User: A leucine in one of the target's loops is surrounded by binder side chains. The target is the protein component of ribonuclease P from a Clostridiales bacterium.

Target: MQKQYRLTGSRSFDYLYKRGAVYKNHILVLYVAKSKFSLPKVGFSVGKKVGGSVQRNRTKRRLREAFRRELEHIAVGYNYVIVARSGSAERSYDEMREAMISLLKQAGKYALSSEE

Starting binder: GVDLEKVEKMMEELIKKYQKVMAAGGKDEKLIEDFYKAADEIQYELAADPKMQEIFARMVLKVELLPDISPEEFEQEVKETIEKMKKHIAENQ

Folding the sequences together gives this model.
């Protein structure tokens, strides 16, 4: 039986993994689902297949920075999880950012111009 | 419609809650919960205007994605957000 405090304070992405729309390329995977009444959230997952802890932390920071820099173009009202695939550690920051943009475009969640 | 005067007061309270979170070192779970609860209440208050909800949600996401944002920087983000909401109202009268 799960403890109540975890359910009320959890930032669980289980729903997104089970029910979200999924988009993939050879660098990243994107999960997307509509957020409801709560503010939207974004998560970054970097597994052991990407590399050691230093490489994984660097990859996570790069994904977070890329998402932040593109935020004005990204649709709000959705929860996102971005998962790094094994080859992502060997990519440049710009390659990672472009891979992220490509998936967001495939999902229909990326606009070239923001509202004024 | 949206009662912007009420929303502005709620955002002033949100700034105070952020100040308490940072004064406690950024790790007090109860203070963090109070902050996000207040932010969700603002989002609910904006429900009549999806564009205002978008404006506010973008600010909250921006703050969440930055590793360290001072109370003074957060206050500036709130002020800019309110100005965007005011501009939106003026353009849609």
């Amino acid at each position: 039986m799960q403890k109540q405090y975890r359910l009320t304070g959890s930032r669980s992405f289980d729903y997104l993994y089970k029910r979200g729309a999924v988009y993939k390329n050879h660098i990243l995977v994107l999960y997307v689902a509509k957020s409801k009444f709560s503010l939207p959230k974004v998560g970054f997952s970097v597994g052991k297949k990407v590399g050691g802890s230093v490489q994984r932390n660097r990859t996570k920071r790069r994904l977070r920075e890329a998402f932040r820099r593109e935020l004005e173009h990204i649709a709000v009202g959705y929860n996102y999880v971005i998962v790094a695939r094994s080859g992502s550690a060997e990519r440049s920051y710009d390659e990672m950012r472009e891979a992220m943009i490509s998936l967001l475009k495939q999902a229909g969640k990326y606009a070239l111009s923001s509202e004024e | 419609g949206v009662d912007l005067e009420k929303v502005e007061k709620m955002m002033e309270e949100l700034i105070k809650k952020y100040q308490k979170v940072m004064a406690a070192g950024g790790k007090d779970e109860k203070l963090i919960e109070d902050f996000y609860k207040a932010a969700d209440e603002i989002q609910y208050e904006l429900a009549a205007d999806p564009k205002m909800q978008e404006i506010f949600a973008r600010m909250v996401l921006k703050v969440e994605l930055l590793p360290d944002i001072s109370p003074e920087e957060f206050e500036q983000e709130v002020k800019e957000t309110i100005e965007k909401m005011k501009k939106h109202i003026a353009e849609n009268q």

How does this 93-residue minibinder sit?

Advisor: All structures and outcomes here are computed, and none is measured. That leucine is target Leu39, met by Asp40 and Gln43 of the binder's second helix and Phe56 and Val60 of its third. Farther along, binder Arg58 hydrogen-bonds to the backbone of target Leu71 and Ile74, and binder Leu65 nestles among target Val42, Phe44, Arg64, Phe67 and Arg68.

User: Each mutant changes the best binder so far, the incumbent. Does Val60Ser do anything to binding?

Advisor: Not really, it is predicted to be neutral. The pose moves, but serine still touches target Leu39, so valine's greasy branch seems dispensable. The starting design stays.

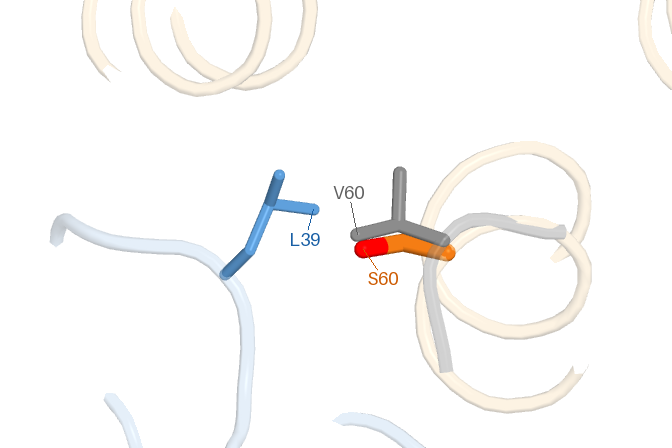
Val60Ser beside target Leu39, with the old side chain gray, the new one orange and target residues blue. Only one of the repeated predictions is pictured each time, with dashes for its possible hydrogen bonds; the text counts only contacts that most of the models share.

User: Does Lys9Glu outperform the incumbent?

Advisor: No, they are predicted to perform alike, so lysine stays. The pose shifts, but neither residue at this first-helix position keeps contact with the target, which may be why reversing the charge matters little.

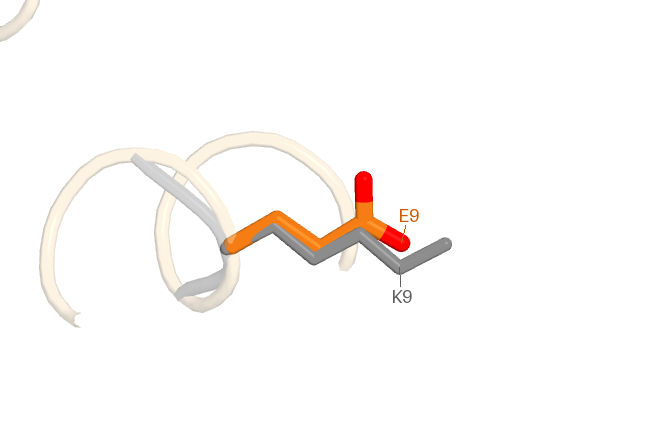
Lys9Glu, with the old binder laid onto the new pose and no target residue close enough to draw.

User: Is the Gln43Tyr mutant a tighter or a looser binder?

Advisor: Far tighter by prediction, and it becomes the incumbent. Glutamine touches only target Leu39, whereas tyrosine spans Ser38, Leu39 and Pro40. A broad aromatic ring plausibly suits this loop, since such rings stack well on proline. Elsewhere, binder Ile32 reaches target Thr8, binder Tyr36 reaches Leu39, and binder Asp68 pairs backbones with target Tyr5. Binder Asp40 and Leu61 release Ser38 and Pro40, respectively.

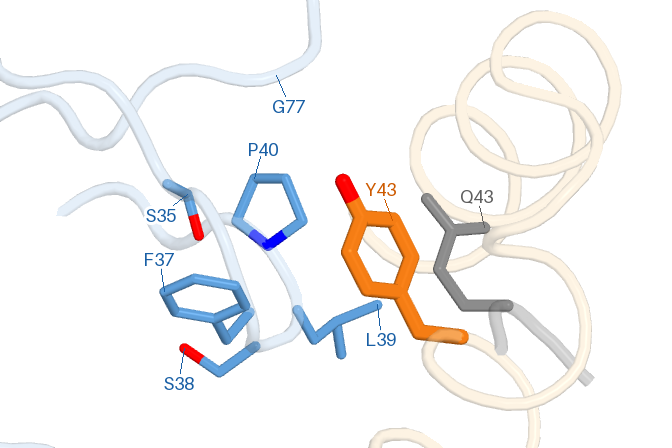
Gln43Tyr among target Ser35, Phe37, Ser38, Leu39, Pro40 and Gly77.

User: Before I order Asp68Asn, does it hurt binding?

Advisor: No, it is expected to be essentially neutral, and aspartate stays. This loop residue gives up its hydrogen bonds to target Tyr5 and its contact with Gln4, and only grazes Lys3. Binder Tyr44 meanwhile finds target Phe37. Either that compensates or the lost bonds are worth little.

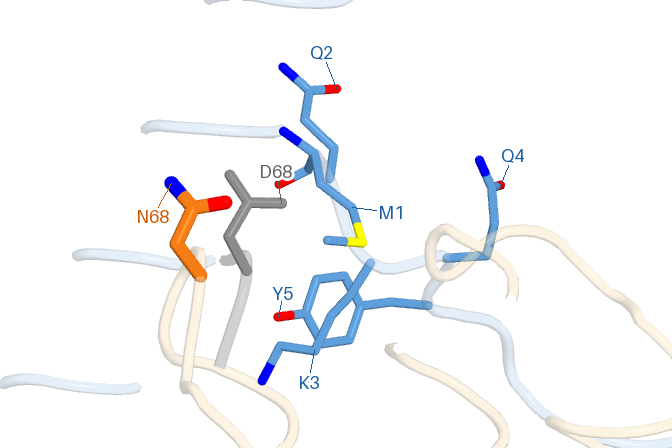
Asp68Asn near target Met1 through Tyr5.

User: Do Tyr44Gln and Leu66Ser together affect binding?

Advisor: Yes, they strengthen it in the prediction, and both enter the incumbent. Binder Tyr44 has no steady partner, while glutamine's amide hydrogen-bonds to the backbone of target Phe37. In the loop after the third helix, serine only brushes target Arg68, which leucine rests against. The new bond is a tempting explanation, but neither change is tested alone.

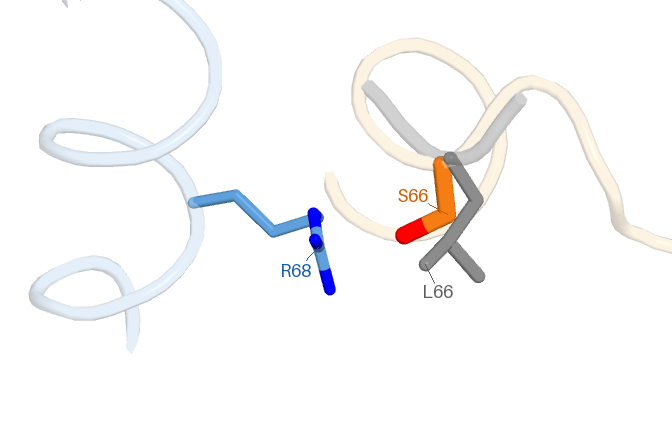
Leu66Ser next to target Arg68.

User: Does Tyr36Phe with Glu64Asp beat the incumbent?

Advisor: No, their computed binding is similar, and neither change is kept. Binder Tyr36 touches target Leu7 and Leu39 and hydrogen-bonds to Leu7's backbone; phenylalanine, lacking the hydroxyl, meets Met1 instead. Binder position 64 trades target Thr8 for Tyr5, and in the shifted pose binder Tyr18 leaves Leu7. The target's N-terminal stretch seems to allow several arrangements.

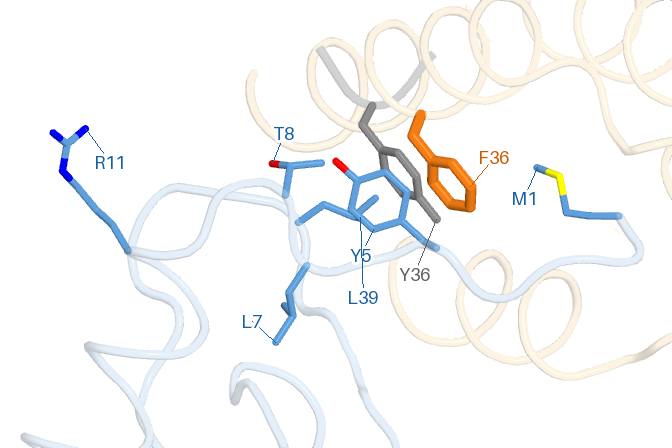
Tyr36Phe with target Met1, Tyr5, Leu7, Thr8, Arg11 and Leu39.

User: Is Ser66Thr tighter or looser?

Advisor: Neither; predicted affinity matches the incumbent's, so serine remains. Threonine's extra methyl restores packing against target Arg68, apparently to no benefit.

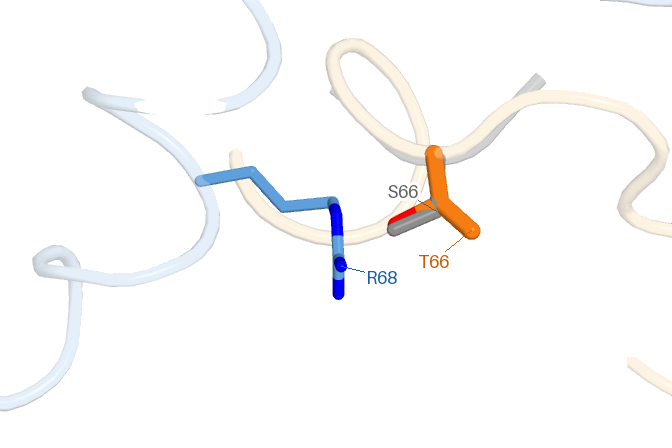
Ser66Thr beside target Arg68.

User: Would ordering Ala39His cost me any binding?

Advisor: Yes, modelled binding suffers, and alanine stays. Both side chains merely skim target Leu39, but with histidine the pose moves. Binder Tyr18 loses target Leu7, binder Tyr36 loses Leu39, and binder Asp40 loses its hydrogen bond to Leu39's backbone. The larger ring may keep the second helix from seating properly.

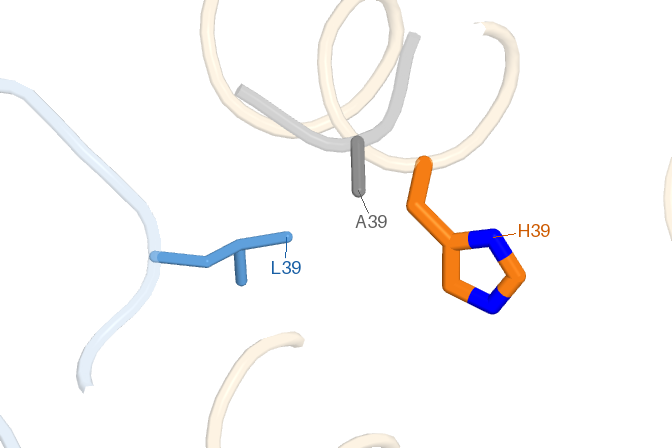
Ala39His near target Leu39.

User: What do Val21Ser and Val63Ile do to binding?

Advisor: They weaken it greatly in the prediction, and both are dropped. These valines, on the binder's first and third helices, lie at the edge of target Leu7. The mutant has no reliable pose, so contacts cannot explain the loss. A polar serine or bulkier isoleucine might disturb packing between the helices, but their effects cannot be separated.

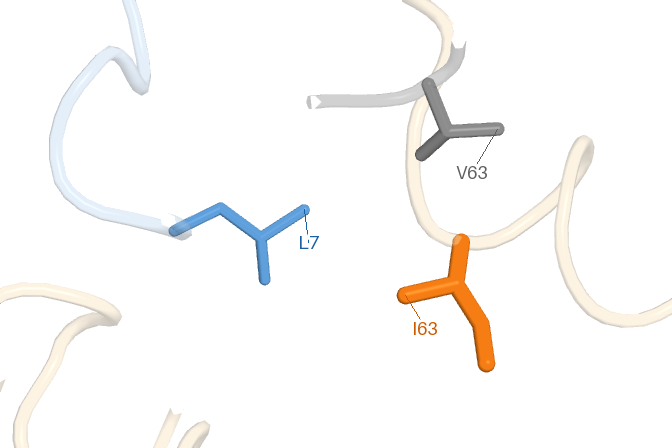
Val63Ile near target Leu7, with the mutant laid onto the earlier pose.

User: Does Lys27Pro plus Gln44Asn outperform the incumbent?

Advisor: No, it is predicted to underperform badly and is set aside. Binder Lys27 sits in a loop without a steady target partner, while Gln44 bonds to target Phe37's backbone. Proline could restrict the loop, or the shorter asparagine could fall short of Phe37. With no trustworthy pose for the mutant, both remain guesses.

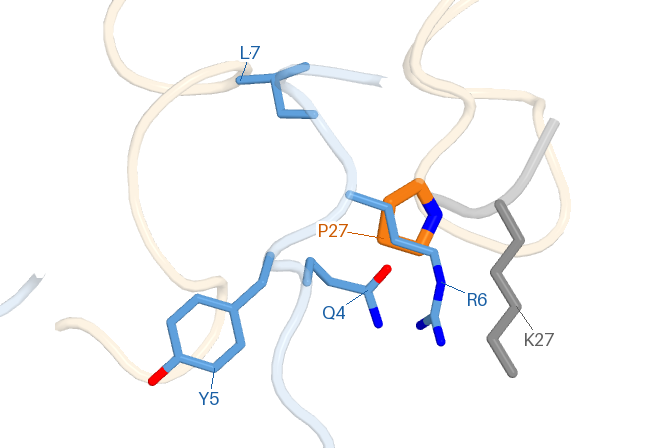
Lys27Pro near target Gln4 through Leu7, with the mutant laid onto the earlier pose.

User: Is Tyr36Ser with Ala39Trp a tighter or a looser binder?

Advisor: Looser by prediction, so the incumbent stands. Serine swaps tyrosine's hold on target Leu7 and Leu39 for backbone hydrogen bonds to Thr8 and Gly9. Tryptophan covers target Leu7, Thr8 and Leu39, and binder Ile32, Val63 and Glu64 find new partners near the target's N-terminus. Yet binder Asp40 again loses its bond to Leu39, which these gains may not repay.

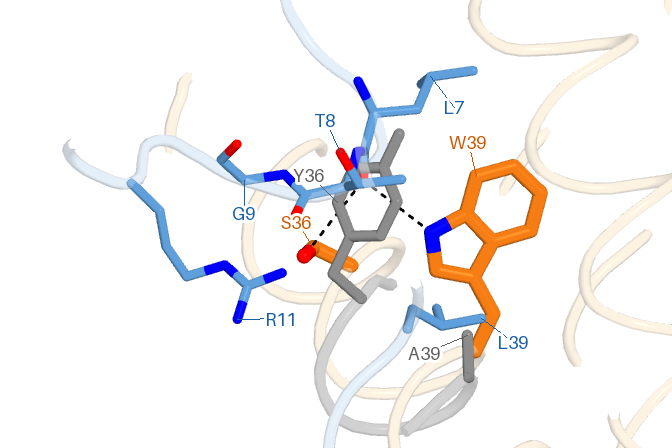
Tyr36Ser and Ala39Trp with target Leu7, Thr8, Gly9, Arg11 and Leu39.

User: Before Asp40Ile with Tyr43Leu goes on the order sheet, does it hurt?

Advisor: Yes, predicted binding suffers severely, and neither is kept. Isoleucine touches target Leu39, but its side chain cannot hydrogen-bond as aspartate does. Leucine keeps target Ser38 and Leu39 but misses Pro40. As the pose shifts, binder Gln44 lets go of target Phe37, and binder Phe56 of Leu39. This pair alone cannot apportion the blame.

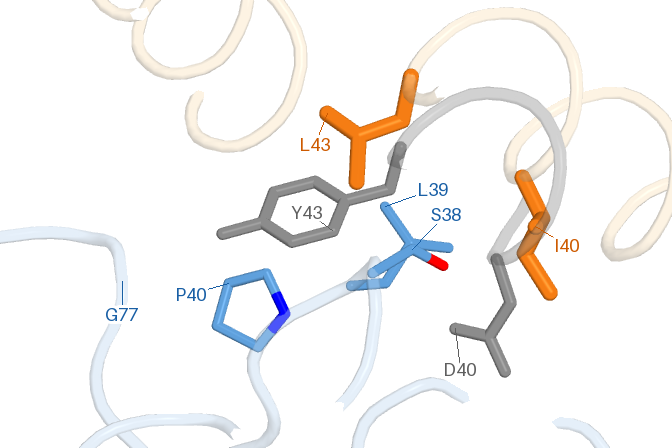
Tyr43Leu and Asp40Ile by target Ser38, Leu39, Pro40 and Gly77.

User: Does Tyr43Leu do anything by itself?

Advisor: Yes, it sharply weakens computed binding, so tyrosine stays. Leucine again misses target Pro40, and binder Tyr36 slips off Leu39. Glutamine also misses Pro40, which suggests that the ring's reach matters more than hydrophobicity alone. This change could account for the previous loss, leaving the cost of Asp40Ile unknown.

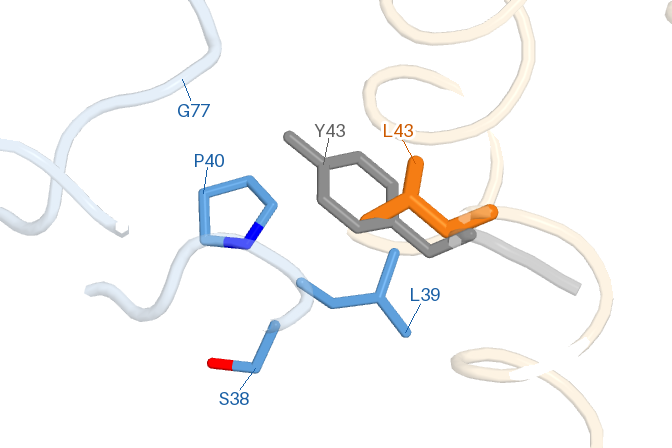
Tyr43Leu against target Ser38, Leu39, Pro40 and Gly77.

User: Does Asp40Gln with Lys62Phe do better than the incumbent?

Advisor: No, the two are predicted to bind alike, and the incumbent remains. Glutamine keeps the bond to target Leu39's backbone, adds one to Phe37's and touches Ser38. Phenylalanine leans on target Arg68, which lysine only grazes. Binder Tyr36 and Val60 lose Leu39, however, so gains and losses may cancel.

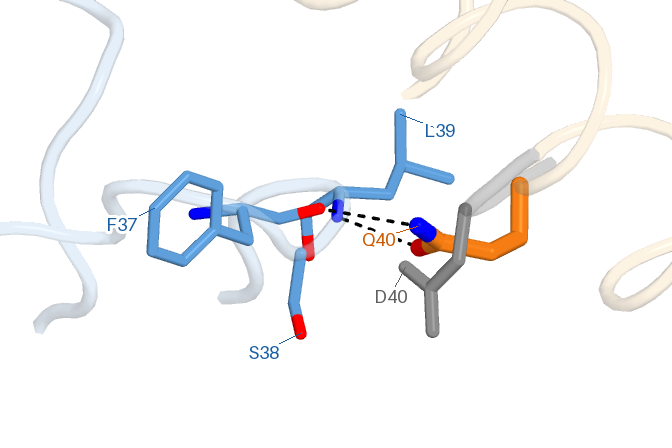
Asp40Gln with target Phe37, Ser38 and Leu39.

User: Tighter or looser with Pro67Val?

Advisor: Neither, according to the prediction, and proline is retained. It only brushes target Gln4 and Tyr5 from its loop, and valine has no lasting contact, so there seems little to lose.

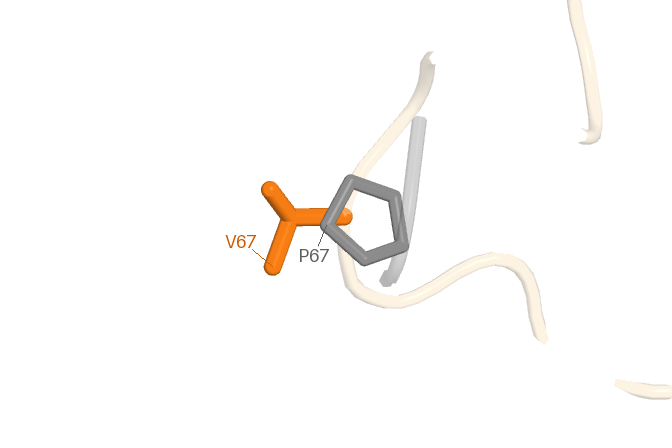
Pro67Val, with the old binder laid onto the new pose and no target residue near enough to show.

User: If I order Ala39Pro, does binding suffer?

Advisor: Yes, it is expected to, and alanine stays. Proline likewise just skims target Leu39, but the pose shifts. Binder Tyr36 leaves Leu39 for target Gln4 and Tyr5, while binder Tyr18 loses Leu7 and Asp40 loses its backbone partner. Proline may distort the helix, upsetting its seating much as bulkier residues seem to.

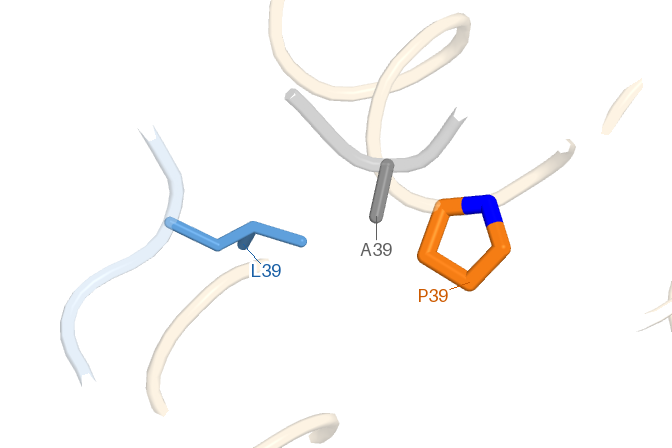
Ala39Pro beside target Leu39.

User: Which design is best overall?

Advisor: The one carrying Gln43Tyr, Tyr44Gln and Leu66Ser. It is predicted to bind far better than the start, with a confidently modelled interface.

Final binder: GVDLEKVEKMMEELIKKYQKVMAAGGKDEKLIEDFYKAADEIYQELAADPKMQEIFARMVLKVELSPDISPEEFEQEVKETIEKMKKHIAENQ

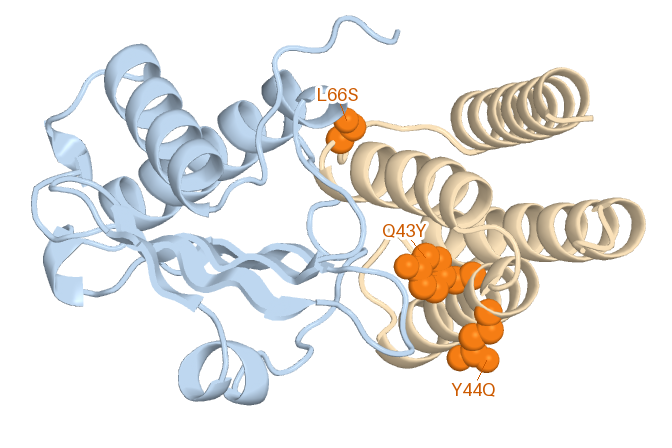
The final complex, target pale blue and binder pale orange, with side chains that differ from the start as orange spheres.

User: What does this target want from a binder?

Advisor: The predictions favor a close fit to the target loop from Phe37 to Pro40. The clearest preference is tyrosine at binder position 43, reaching across to Pro40. Around it, they favor alanine at 39 and polar side chains that bond to the loop's backbone: aspartate or perhaps glutamine at 40, and glutamine at 44, though that gain comes paired with Ser66.

Binder Tyr18, Ile32, Phe35 and Tyr36 supply nonpolar surface for target Leu7. On the third helix, Arg58 bonds to target backbone, Leu61 meets target Leu71, and Leu65 fills the patch around target Val42 and Phe67. Of these, only Tyr36 is varied, so the others' roles rest on the modelled structure. Binder positions 9, 60 and 66 to 68 tolerate the changes tried.

The predictions argue against leucine at 43, bulky residues or proline at 39, and the pairs Val21Ser with Val63Ile and Lys27Pro with Gln44Asn. Nor do they reliably reward extra contacts with the target's N-terminal stretch, especially when the hold on Leu39's backbone is lost.